The surface this binder covers on UPF0225 protein CryarDRAFT_4010 combines a long loop carrying acidic and hydrophobic side chains, several neighbouring strands and part of a helix. The binder is a 63-residue miniprotein that meets it with its first helix and with two strands joined by a short loop.

Target sequence: MSVCPCGSRRTYDECCGPFHGGGAAPTAEALMRSRYSAFARGLAPYLLSTWHPRTRPGELELDPGITWRALQIVDTVDGGPGDDSGIVEFRAVARTAGGERHVQHERSTFSRVGGRWVYVDGGSGPLLR

Starting binder: QLSKADRKKLKKNAAWFARITVEELREALSKAKGKKPVLMFIRGGYARMTPALIEELLKIKQQ

All structures and outcomes here come from computing and comparing predicted complexes, not from measurement. Each round makes swaps in the baseline, the best binder so far.

Q: Could you tell me whether L39->V/F41->R improves the starting binder's predicted affinity?

A: No, predicted affinity drops sharply, and the baseline stays. In the binder's first strand, L39 rests against target I66 and T96, and F41 against target W68 and H102. The variant cannot be placed reliably. A charge may suit this largely nonpolar patch poorly, but the shorter valine could also contribute.

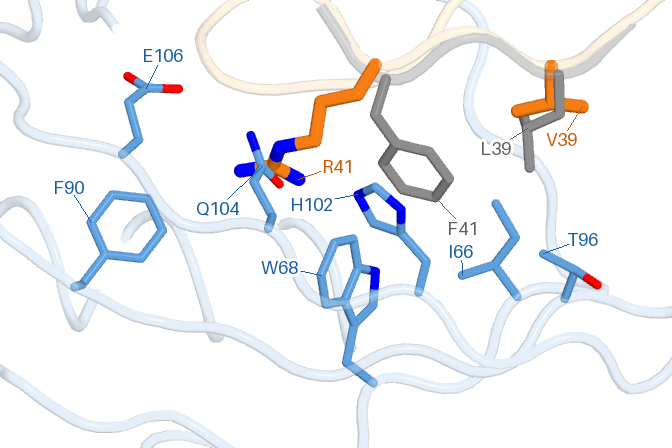
F41->R and L39->V laid onto the earlier pose, with old side chains gray, new ones orange, and target residues including I66, W68 and H102 blue. Dashes in these pictures mark polar contacts in a single prediction; the discussion ignores those that don't recur across predictions.

Q: Weaker or stronger in prediction: the binder with K9->R/R19->L?

A: Neither, so neither swap is kept. Binder position 9 only grazes target E59 with either side chain. Further along the first helix, R19 gives up its salt bridge to target D121, and leucine leans on target T55 instead. The bridge seems dispensable, or the new contact offsets its loss.

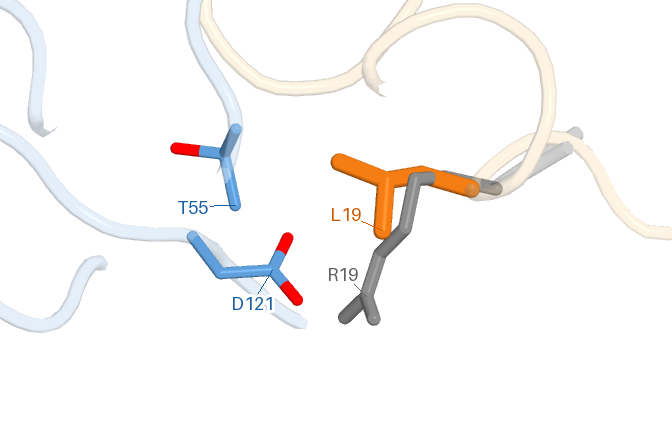
R19->L beside target T55 and D121.

Q: If we introduce K9->R/W16->F, should we expect the binder to improve?

A: No, expect no meaningful change, and the baseline stands. W16, in the binder's first helix, lies against target W51, P57 and L60. Phenylalanine keeps W51 and P57 while other contacts shift, which suggests that a smaller aromatic ring can do much the same job.

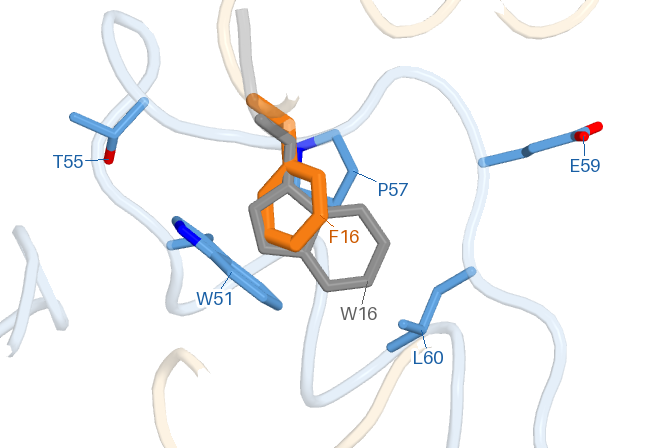
W16->F with target W51, P57 and L60.

Q: Does W16->M/G45->W improve modelled affinity for the target?

A: No, modelled affinity falls steeply, and both swaps are dropped. Binder G45 sits in the loop between the strands, just brushing target F39, W51 and Q104. The variant has no dependable pose. Tryptophan may crowd that loop, though the binder also loses its aromatic ring at 16.

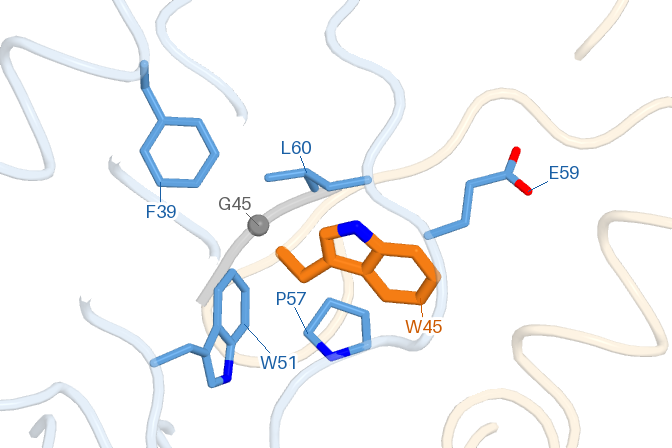
G45->W near target F39, W51 and L60.

Q: Is the binder with F41->V/I42->V predicted to be weaker or stronger?

A: Stronger in prediction, and it becomes the baseline. Binder position 41 leaves target W68 and H102 for Q104, while loop position 42 loses its faint touch on that glutamine. Binder G45 gains a backbone hydrogen bond to target Q104 and binder L39 reaches target H102, although binder K12 loses its salt bridge to target E59. A smaller, strand-favoring side chain at 41 may let the loop settle better, but this round cannot separate the swaps.

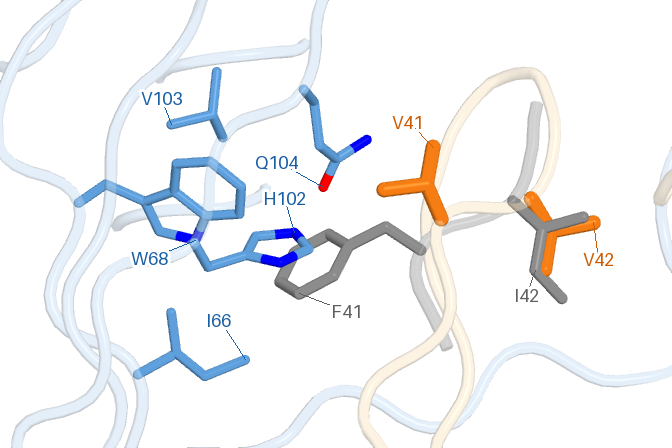
F41->V and I42->V with target W68, H102 and Q104.

Q: Should we expect an improvement from K36->A/R43->P?

A: No, expect about the same, so the baseline holds. Binder loop position 36 has no lasting target contact either way. Binder R43 lies against target G122 and hydrogen bonds to its backbone, whereas proline only skims that area. Those arginine contacts appear not to be essential.

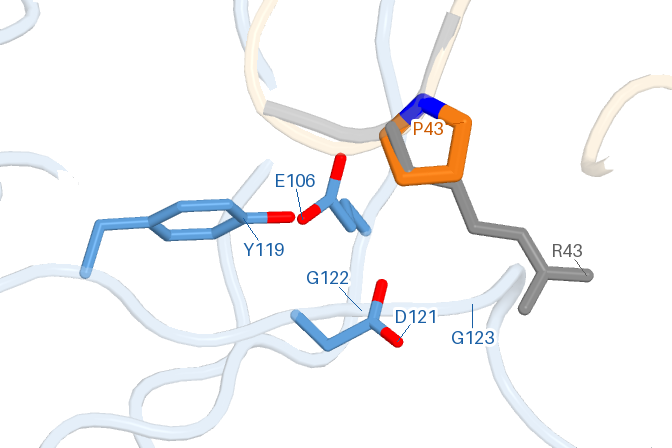
R43->P near target E106, Y119 and G122.

Q: Would you tell me whether R7->K/V41->F raises computed affinity?

A: No, computed affinity drops, and the baseline stays. Binder position 7, in the first helix, makes no steady contact before or after. Phenylalanine at 41 adds target W68, A94 and H102 to its Q104 contact, yet binder G45 loses its hydrogen bond to target Q104. The ring may gain packing at the cost of backbone fit.

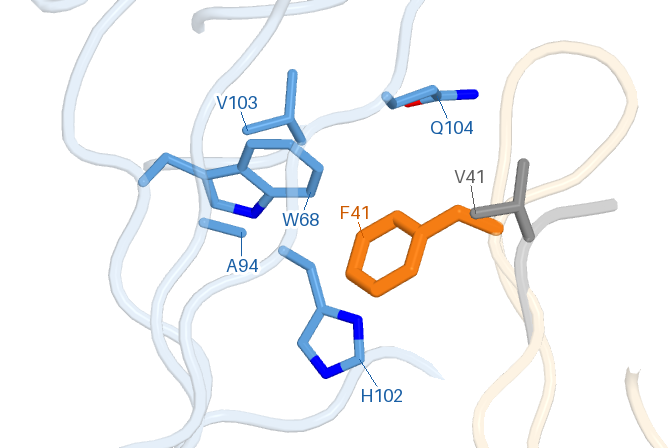
V41->F among target W68, A94, H102 and Q104.

Q: Weaker or stronger, as modelled: the binder with L10->I/S30->K?

A: Much weaker as modelled, so the pair is discarded. These positions, in the binder's first and second helices, have no steady target contact in either version. Elsewhere, binder G45 loses its bond to target Q104 and binder K12 regains its salt bridge to target E59. The contacts do not readily explain so large a decline.

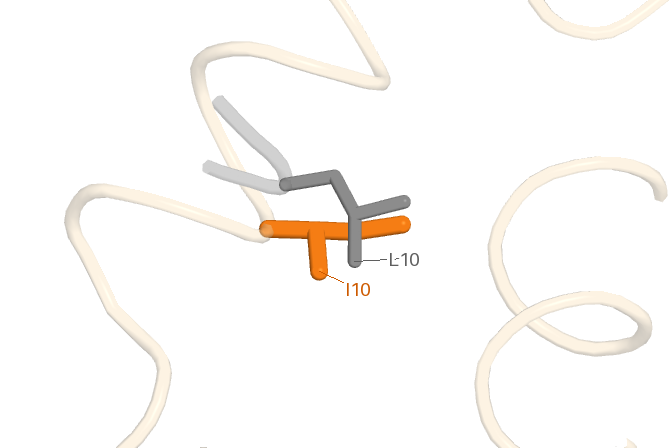
L10->I, with no target residue close enough to be drawn.

Q: If we make R19->K/E24->R, is a better binder expected?

A: No, little change is expected, and the baseline remains. Lysine at binder position 19 preserves the positive charge and the salt bridge to target D121. Position 24, in the binder's second helix, only brushes target S124 with either charge, which may be why the reversal is tolerated.

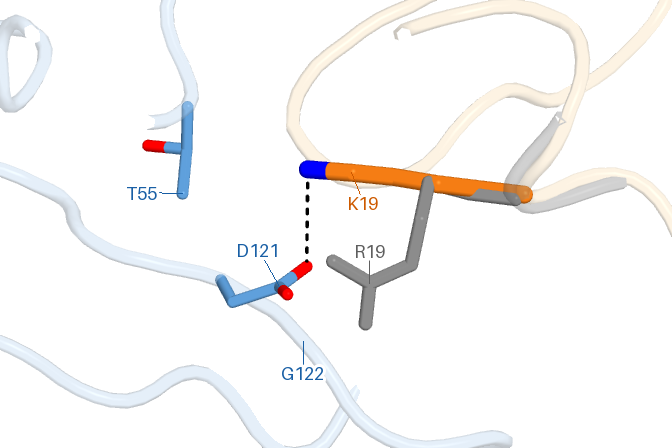
R19->K beside target T55, D121 and G122.

Q: Can you say whether N13->G/G45->D improves predicted affinity?

A: No, predicted affinity drops heavily, and neither swap is kept. In the baseline, binder N13 hydrogen bonds to the backbone of target G58 and E59, and binder G45 bonds to target Q104. No trustworthy pose emerges for the variant. Glycine removes the amide at 13 and may loosen the helix, while aspartate may strain the loop, so either could be responsible.

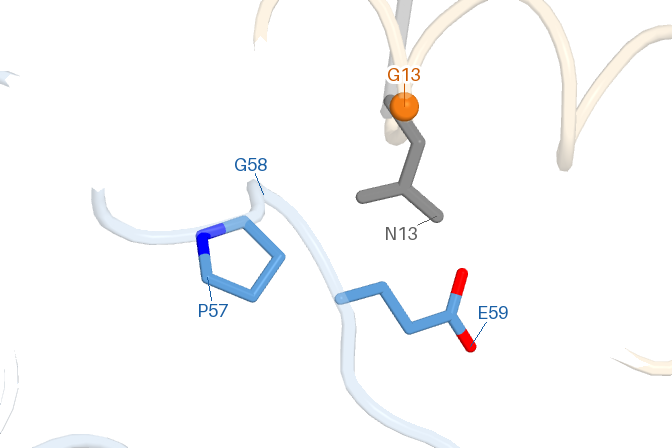
N13->G laid onto the earlier pose, beside target P57, G58 and E59.

Q: Does N13->D/Y46->H make predicted binding weaker or stronger?

A: Far weaker in prediction, leaving the baseline in place. Y46, in the binder's second strand, nestles among target F39, L62, D63, I66 and W68 and hydrogen bonds to the D63 backbone. The variant's placement is uncertain. Histidine is smaller and more polar, and aspartate cannot donate hydrogen bonds as asparagine does, so both swaps are plausible causes.

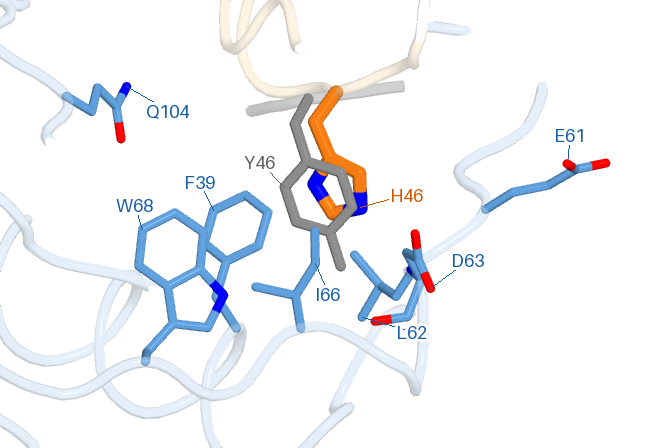
Y46->H among target F39, L62, D63, I66 and W68.

Q: With G44->H/Y46->I, should we expect the binder to improve?

A: No, expect a large decline, and the baseline is retained. The backbone of binder G44 hydrogen bonds to target R35, E106 and Y119, but the variant finds no convincing pose. A side chain at 44 may block that close approach, and isoleucine at 46 lacks tyrosine's ring and hydroxyl. Their separate effects are unknown.

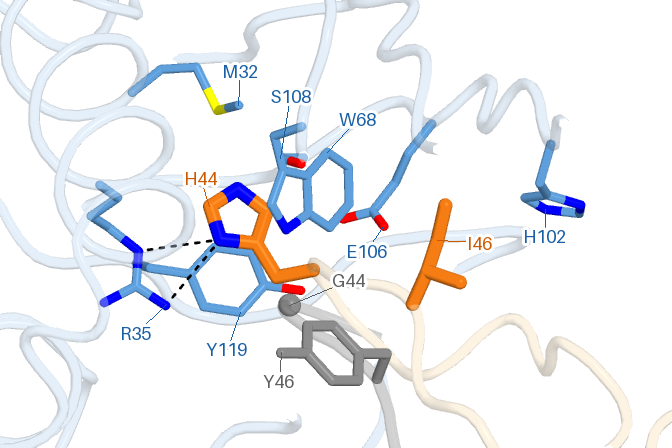
G44->H and Y46->I with target R35, W68, E106 and Y119.

Q: Please tell me, does K33->D/E55->K improve computed affinity?

A: No, computed affinity is steady, and the baseline is unchanged. Binder positions 33, in a loop, and 55, in the third helix, make no stable target contact before or after. Reversing charges away from the interface plausibly matters little here.

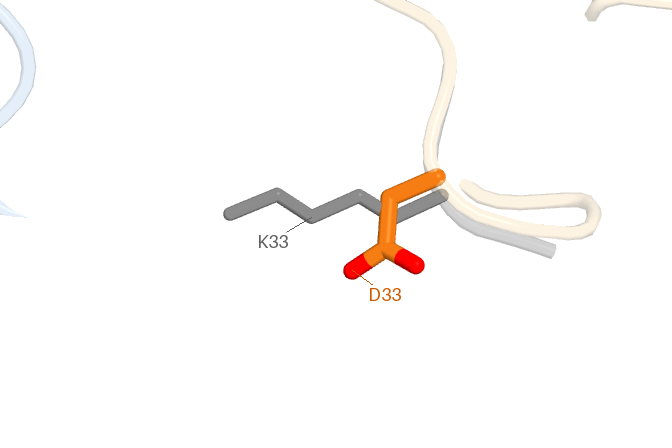
K33->D, with no target residue near enough to show.

Q: Weaker or stronger in prediction: the binder with V42->I/R43->P?

A: Stronger in prediction, and both swaps enter the baseline. In the binder's loop, I42 lightly touches target E106, and P43 rests on target G122 without arginine's hydrogen bond. Binder R19 now bonds to that glycine's backbone instead. Proline may stiffen the loop, but it brings no gain alongside K36->A and V42, so any benefit from it seems to depend on context.

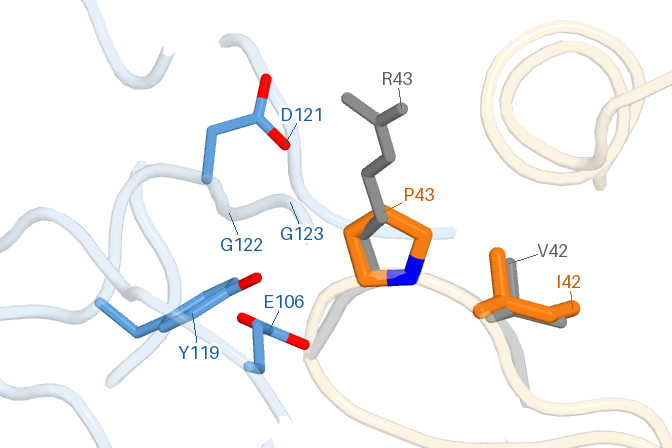
V42->I and R43->P near target E106, Y119 and G122.

Q: If we introduce N13->Y/G44->Q, is improvement expected?

A: No, expect a severe decline, so both swaps are set aside. Binder N13 normally bonds to the backbone of target G58 and E59, and binder G44 to target R35, E106 and Y119. The variant cannot be positioned with confidence. Both swaps add bulk where the chains approach closely, and either may prevent a fit.

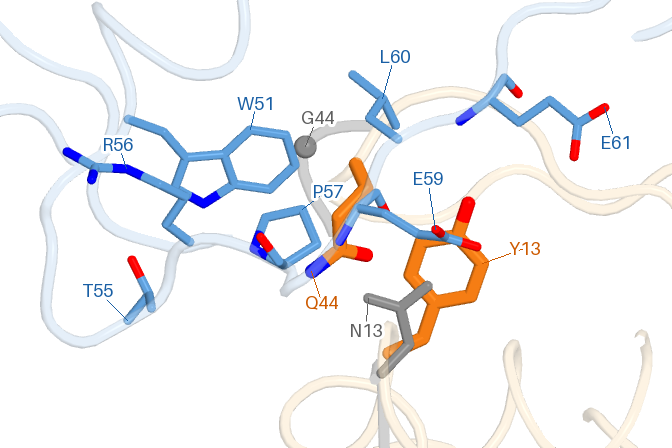
N13->Y and G44->Q laid onto the earlier pose, with target W51, P57 and E59.

Q: Could you say whether R19->S/V41->F improves modelled affinity?

A: No, modelled affinity drops, and the baseline stands. Serine at binder position 19 loses both the salt bridge to target D121 and the bond to target G122. Phenylalanine at 41 trades target Q104 for W68, A94, T96 and H102. The decline echoes the earlier round with V41->F, though the losses at 19 may contribute.

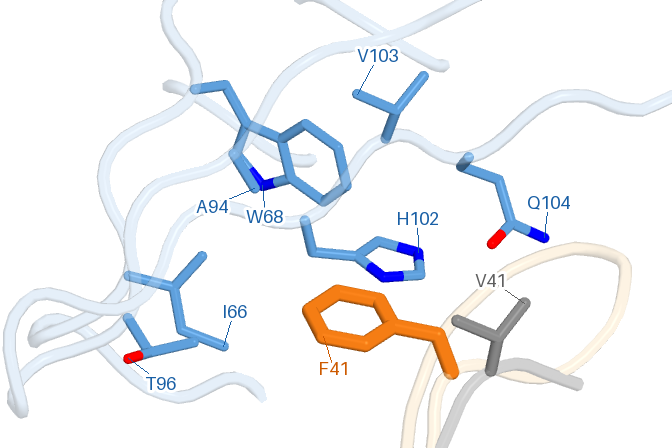
V41->F with target W68, A94, T96 and H102.

Q: Is the binder with V41->I/R48->K computed to be weaker or stronger?

A: Neither, so the baseline stays. Isoleucine at binder position 41 sits against target Q104 as valine does, and lysine at 48, in the second strand, keeps the salt bridge to target D63. Each swap conserves the local chemistry, which probably explains the tolerance.

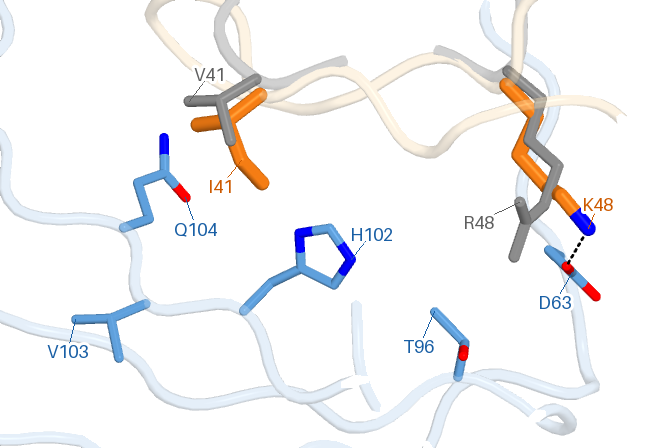
V41->I and R48->K with target Q104 and D63.

The best design overall is the baseline produced by V42->I/R43->P. Because position 42 returns to isoleucine, it differs from the start only by F41->V/R43->P. It is predicted to bind far better than the start, with a confidently modelled interface.

Final binder: QLSKADRKKLKKNAAWFARITVEELREALSKAKGKKPVLMVIPGGYARMTPALIEELLKIKQQ

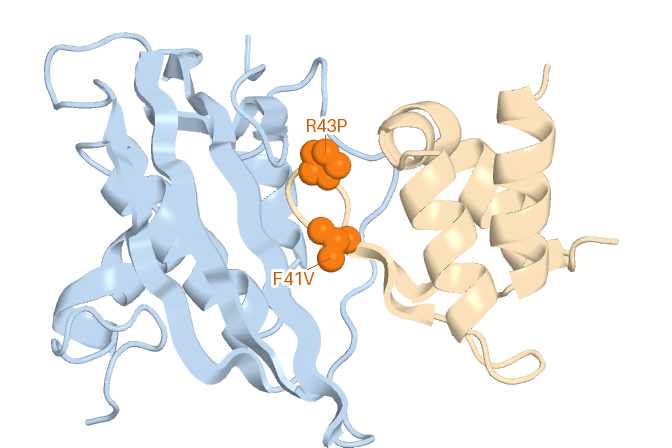
The whole final complex, with the target pale blue, the binder pale orange, and the side chains changed by F41->V/R43->P as orange spheres.

Against this target, the predictions favor a first helix that offers N13 to the backbone of target G58 and E59, with binder K12 alongside, and an aromatic ring at 16 against target W51 and P57. Arginine or lysine at binder positions 19 and 48 pairs with target D121 and D63 respectively, although leucine is also tolerated at 19.

In the binder's strands and loop, they favor L39 against target I66, valine or isoleucine at 41 against target Q104, and I42 together with P43. Glycines at 44 and 45 supply backbone hydrogen bonds, and Y46 fills the hydrophobic patch around target F39, L62, I66 and W68. The predictions argue against phenylalanine or arginine at 41, against replacing binder N13, G44, G45 or Y46, and against L10->I/S30->K despite its lack of direct contacts. Because every swap is tested with a partner, these preferences for individual positions remain inferences.